# Reading the interface of a minibinder against a PTS transporter subunit

The starting design is a helical minibinder of 90 residues that sits with its second and third helices against the target, subunit IIB of a PTS glucose/sucrose transporter from Lactobacillus. Every structure and verdict here comes from computation, with no affinity measured.

Target sequence: MNSNYQEVAKKILVAVGGAENIDEVFNCIARLRFYLKDSNKINYQELELIPEVSESKFEDGQLQILLGQDVEKYYQVLINLMKQTDANRGVKKMSKADEKKKTS

Starting binder: MSERERELRRLFRILIRRLREYRDPFLSNFAEDLEYAFEQLMEDPSEENVEWMIKSLEKLRRYVDEHFDDEEIEELLDRIIRLVREIYGQ

Predicted complex (target, then binder):
Amino acid sequence: MNSNYQEVAKKILVAVGGAENIDEVFNCIARLRFYLKDSNKINYQELELIPEVSESKFEDGQLQILLGQDVEKYYQVLINLMKQTDANRGVKKMSKADEKKKTS
Amino acid sequence: MSERERELRRLFRILIRRLREYRDPFLSNFAEDLEYAFEQLMEDPSEENVEWMIKSLEKLRRYVDEHFDDEEIEELLDRIIRLVREIYGQ
């Protein structure tokens, strides 16, 4: 199995406490970035075991996971996994404020 | 290090400084991630890393255009993209 975006995204999802623990997730250029409901559920040891994760850290209330060039592919797979668990729809990058504006 | 690489590094440092002067969390996130992509390019100027750097700069340019309308940063991004293509063949 070549590039395994699904397997890696599943491991990340478990390591951050599951879809129910995610308030927002987005990506920029290289990092997957999370705002979590309960940061105590972060399993850093699990993140460290994922070879594709070059770095993880928690700063200013944000969990940051360095994935490099393929971050958007990991993001897309993660969002699809969150849909499967019937989690909320924080699927769009940096879109929470936009959703408030759009509704009604 | 060539003169064009020196100029690229200089322009990139100016870009990062200007992004951080906004004190906007999202621009700070972009700056941090862009520094990582630039480091990868400087270590290994493969076609893959060149393409990634250009796409990353274009992504930031779109974000700046949509949220800040900062002509100076947009012009700086265009200069950096052009220089990356001149130095590394794309």

At the center of the site is a target loop, C28, I29 and A30, followed by a strand carrying R31 and R33. Binder D33 hydrogen-bonds to the backbone of this stretch and pairs with both arginines, while binder F30, L34, W52 and S56 surround target I29. Farther out, binder N29 and E32 meet target R33, and binder K59 reaches target E72.

Each candidate adds binder mutations to the template, meaning the best design so far.

1. What does D33->F do in helix 2? Result: it is predicted to be strongly harmful. The aspartate accepts hydrogen bonds from the backbone of target I29, A30 and R31 and forms salt bridges with target R31 and R33. A bulky, uncharged ring can do neither, which probably explains why the binder no longer has a reliable placement.

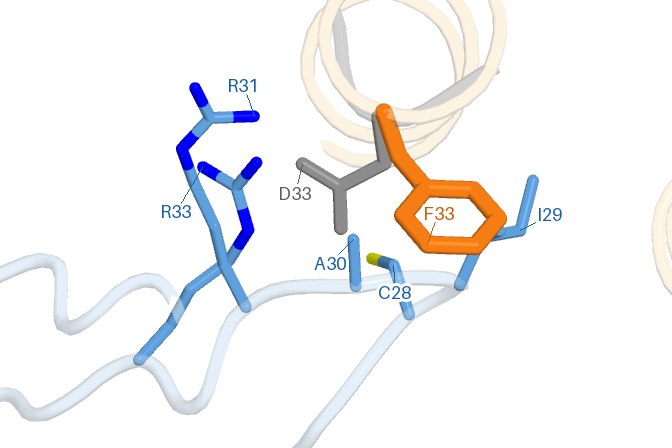
D33->F overlaid on the template's pose near target C28 to R31 and R33, with the old side chain gray, the new one orange and the target's residues blue. Dashes in these pictures mark polar contacts in a single prediction; the text counts only contacts that most of the models share.

2. How does F30->L in helix 2 fare with E48->H, W52->N and K59->Q in helix 3? Result: the set is predicted to be very harmful, and no convincing complex forms. Two aromatic rings leave target I29, the side chain against target Q69 changes, and the charge that pairs with target E72 disappears. Any of these could contribute.

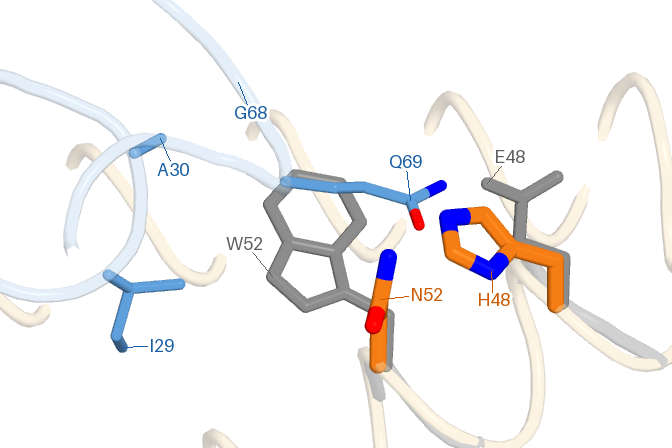
W52->N and E48->H superimposed on the template's pose, with target I29, A30, G68 and Q69.

3. What about E48->F alone? Result: this mutation is predicted to be highly harmful. The glutamate in helix 3 rests against target Q69, whereas the phenylalanine only grazes it. A flexible polar side chain may suit that polar neighbor better, though so small a contact change does not fully explain so large a drop.

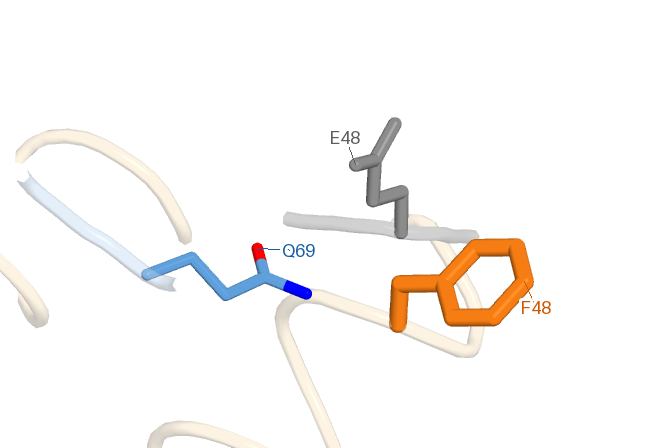
E48->F beside target Q69.

4. What happens with F30->M and W52->F? Result: the pair is predicted to be harmful. Methionine keeps the contacts with target C28 and I29, but the smaller ring at 52 loses target A30 and G68 while retaining I29 and Q69. Binder K59 also loses its hydrogen bond to the target C28 backbone, although binder Y36 gains contact with target G68. Thinner coverage of the loops is a plausible cause, but neither mutation is tested alone.

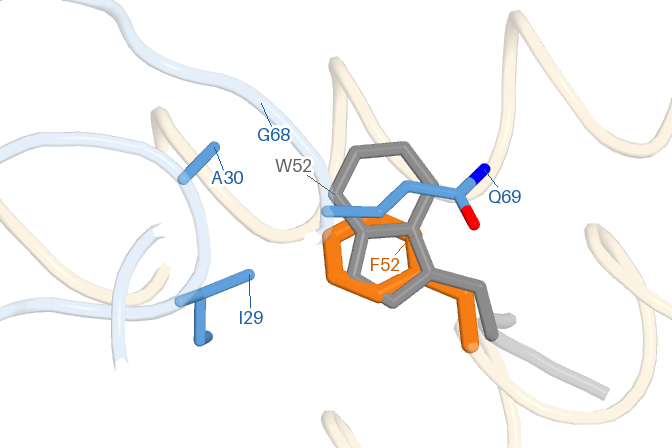
W52->F with target I29, A30, G68 and Q69.

5. Where do F30->Y, D33->N, L34->A and K59->E lead? Result: together they are predicted to be severely harmful, leaving the binder's position uncertain. Asparagine lacks the charge that pairs with the target arginines, alanine offers target I29 less surface than leucine, and glutamate at 59 would face the like charge of target E72. Their separate costs are unknown.

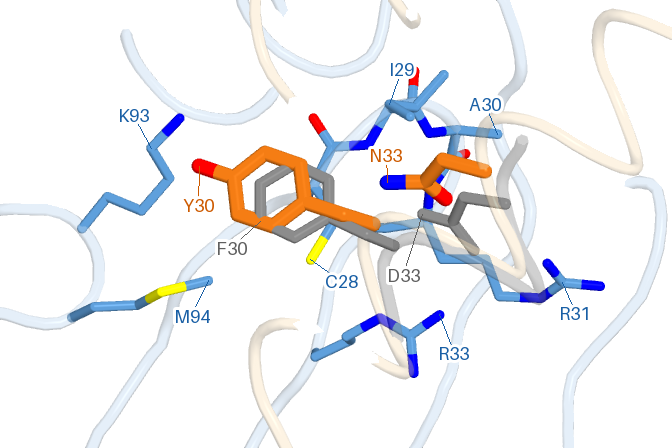
D33->N and F30->Y laid over the template's pose, with target residues including C28 to R31 and R33.

6. What is the effect of E32->Q in helix 2? Result: it is predicted to be helpful, and this candidate becomes the template. The glutamate forms salt bridges with target R31, R33 and K57, but also lies close to the negative target E59. Glutamine still leans on target R31 and hydrogen-bonds to target R33 and Q64. A neutral amide seems to suit this patch of mixed charge, keeping polar contacts without the repulsion.

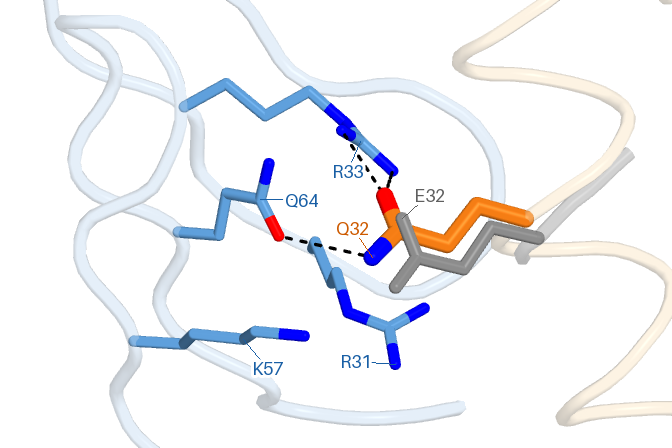
E32->Q among target R31, R33, K57 and Q64.

7. How do N29->S, Q32->R, Y36->H and W52->Y work together? Result: the prediction is strongly harmful, with no dependable binding arrangement. In the template, binder N29 and Q32 hydrogen-bond to target R33, binder Y36 touches target L66, and binder W52 spans two target loops. Three of these side chains shrink and the fourth brings positive charge toward the target arginines, so several losses may add up.

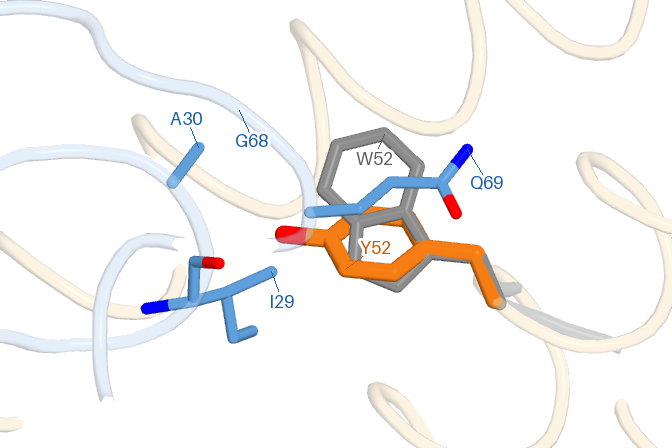
W52->Y overlaid on the template's pose beside target I29, A30, G68 and Q69.

8. What follows from D33->G, E48->T, W52->R and S56->A? Result: this combination is predicted to be very harmful. Glycine removes the carboxylate that grips the target's backbone and arginines, while arginine replaces a broad ring against target I29 with a charged chain. Smaller contacts with target Q69 and I29 are altered too. The model cannot place this binder with confidence, and no single cause can be assigned.

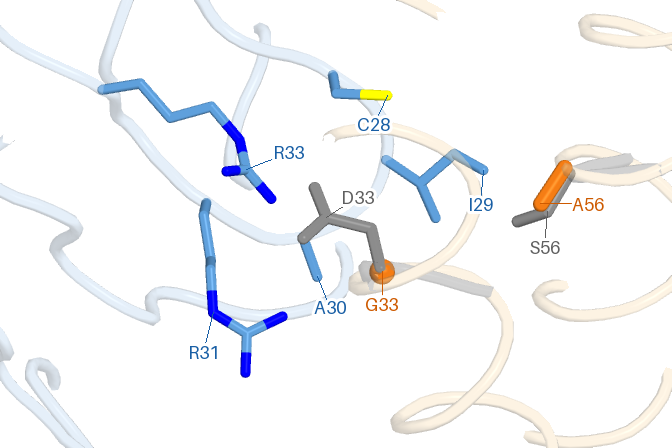
D33->G and S56->A superimposed on the template's pose, with target C28 to R31 and R33.

9. What do Q32->W and W52->H change? Result: they are predicted to be highly harmful, and the complex is left poorly defined. Position 32 gives up the amide that bonds to target R33 and Q64, and position 52 gets a smaller, more polar ring. Crowding at the first site or reduced packing at the second could be responsible.

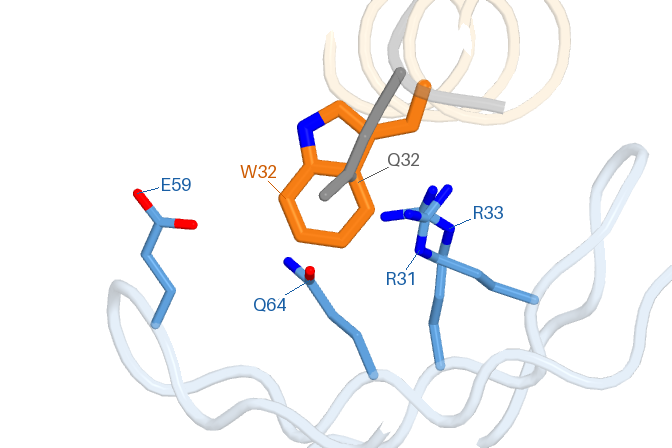
Q32->W laid over the template's pose near target R31, R33, E59 and Q64.

10. How about F26->H in helix 2 with E51->L in helix 3? Result: the pair is predicted to be helpful, and both mutations join the template. Binder F26 lies against the target's own F26, but the histidine makes no lasting contact. Position 51 has no steady contact before or after. The interface therefore does not explain the gain, and neither mutation can be credited alone.

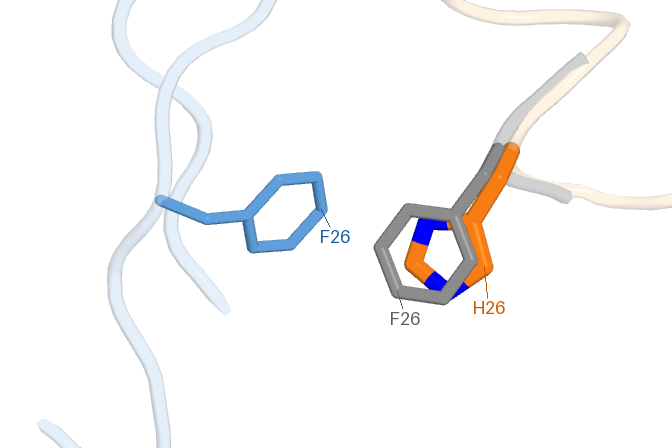
Binder F26->H near the target's F26.

11. What comes of N29->D, Q32->A, D33->S and E48->M? Result: the four are predicted to be severely harmful, with no trustworthy placement. Alanine cannot make glutamine's side-chain hydrogen bonds, and serine cannot form salt bridges with target R31 and R33. The new acid at 29 apparently does not compensate, although the change beside target Q69 may also matter.

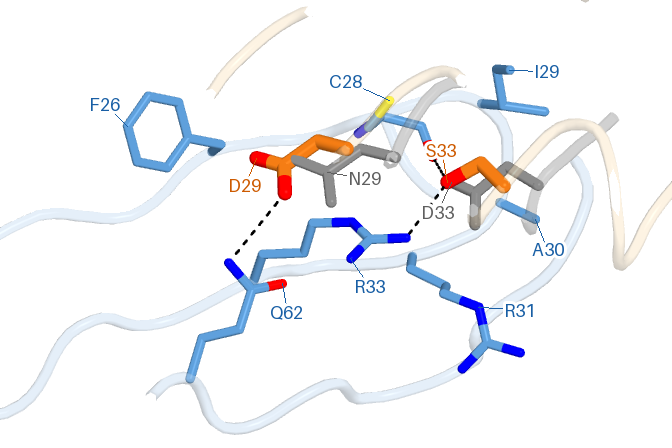
D33->S and N29->D with target F26, C28 to R31, R33 and Q62.

12. How does helix 2 respond to F30->Y and A37->V? Result: they are predicted to be harmless, leaving things about level, so the template stays as it is. Tyrosine covers target C28 and I29 as phenylalanine does, and valine, like alanine, only brushes target I29. Binder N49 loses its hydrogen bond to target Q69, but the central packing is preserved, which may explain the tolerance.

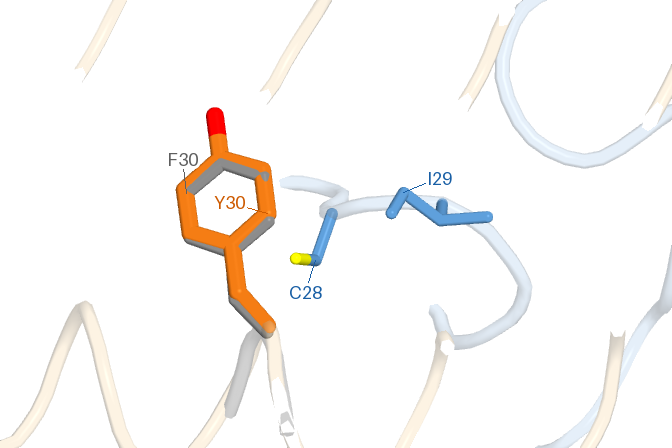
F30->Y beside target C28 and I29, with the template overlaid on the candidate's pose.

13. And W52->T with K59->T in helix 3? Result: this candidate is predicted to be strongly harmful and finds no clear seat on the target. Threonine is probably too short to span target I29, A30, G68 and Q69 as tryptophan does. At 59 it lacks both lysine's charge for target E72 and its reach toward the target C28 backbone.

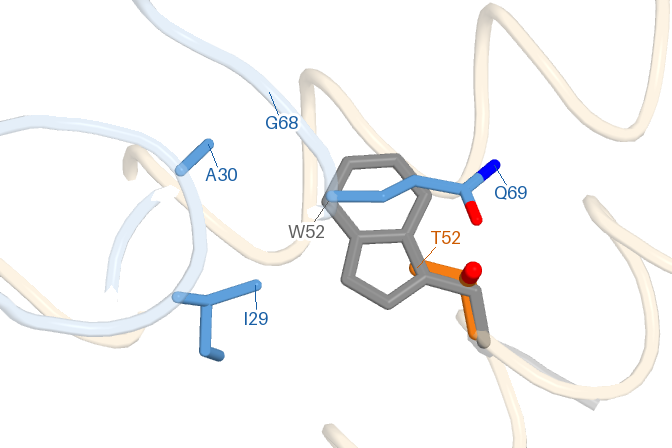
W52->T superimposed on the template's pose, with target I29, A30, G68 and Q69.

14. What do N29->W and Y36->M do in helix 2? Result: they are predicted to be very harmful. Tryptophan lies against target F26 and R33, but both of the hydrogen bonds from position 29 to target R33 are gone. Methionine keeps the contact with target L66. The lost bonds are a likely cause, though removing the ring at 36 could share the blame.

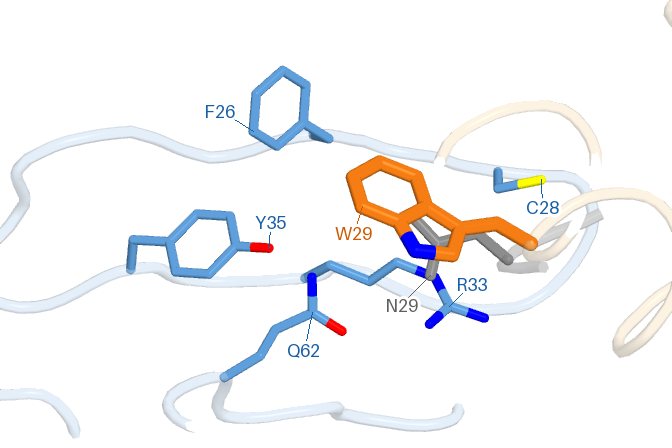
N29->W among target F26, C28, R33, Y35 and Q62.

15. What happens when F30->Y, E43->A, S56->G and D69->G are combined? Result: the set is predicted to be helpful, and all four enter the template. Tyrosine retains the packing against target C28 and I29, while glycine at 56 has little contact with target I29. Binder W52 gains a hydrogen bond to the target I29 backbone, and binder K59 now rests against target C28. Removing the serine side chain may let helix 3 settle more closely. That remains an inference, since binder positions 43, in helix 2, and 69, in a loop, could act indirectly despite having no steady target contact.

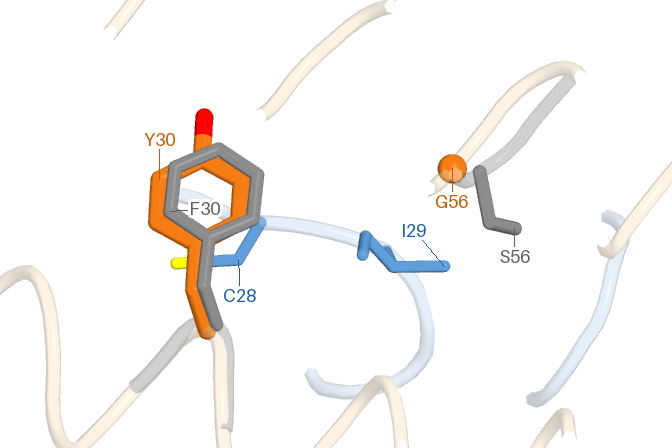
F30->Y and S56->G beside target C28 and I29.

16. What does Q32->R do on its own? Result: it is predicted to be highly harmful. Arginine gains salt bridges with target E55 and E59 and keeps a hydrogen bond to target Q64. However, it loses the bond to target R33 and puts positive charge close to target R31 and K57. As with glutamate, a charge here finds both partners and like charges, which probably gives neutral glutamine its advantage.

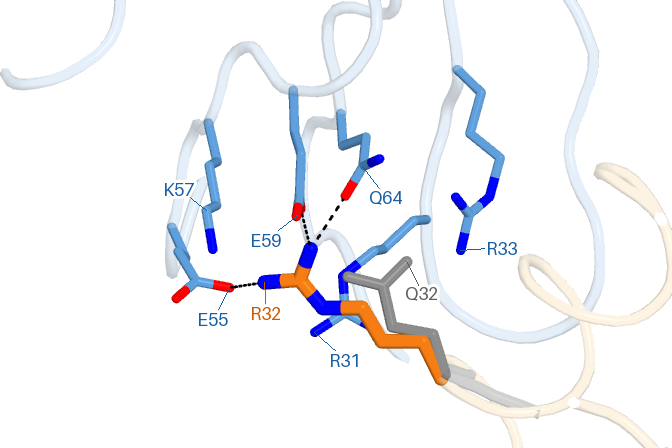
Q32->R among target R31, R33, E55, K57, E59 and Q64.

The best design is candidate 15, predicted to be far better than the start and modelled with a confident interface. It carries F26->H, F30->Y, E32->Q, E43->A, E51->L, S56->G and D69->G.

Final binder: MSERERELRRLFRILIRRLREYRDPHLSNYAQDLEYAFEQLMADPSEENVLWMIKGLEKLRRYVDEHFGDEEIEELLDRIIRLVREIYGQ

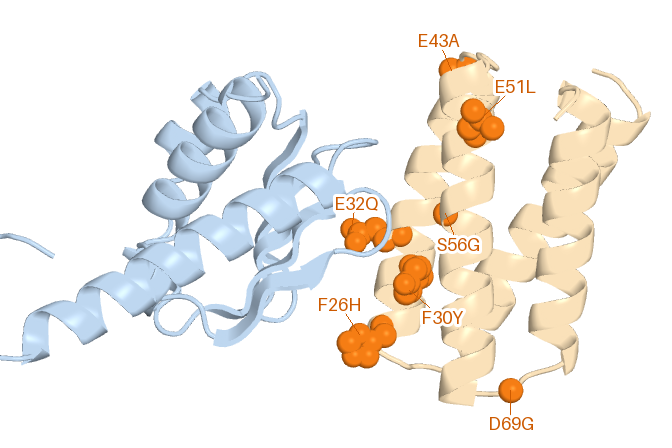
The whole final complex, with the target pale blue, the binder pale orange and the side chains that differ from the start as orange spheres.

So what does this target want from a binder? On helix 2, the predictions favor aspartate at 33 to engage the target's loop backbone and both arginines, supported by neutral amides at 29 and 32 that hydrogen-bond to target R33. Around target I29, they favor phenylalanine or tyrosine at binder position 30 and tryptophan at 52, with leucine at 34 and room for glycine at 56. At the edges, the favored design keeps binder Y36 against target L66, binder E48 and N49 against target Q69, and binder K55 and K59 paired with target E72.

The clearest things to avoid, each predicted from a single mutation, are phenylalanine at binder position 33 or 48 and a charge at 32, where both arginine and glutamate trail glutamine. Every candidate that replaces binder N29, Y36, W52 or K59 also fares worse, though always alongside other mutations. Overall, the predictions favor aromatic packing around the target loop, charge where it meets only opposite charge, and a neutral hydrogen-bonding side chain where the target's charges are mixed.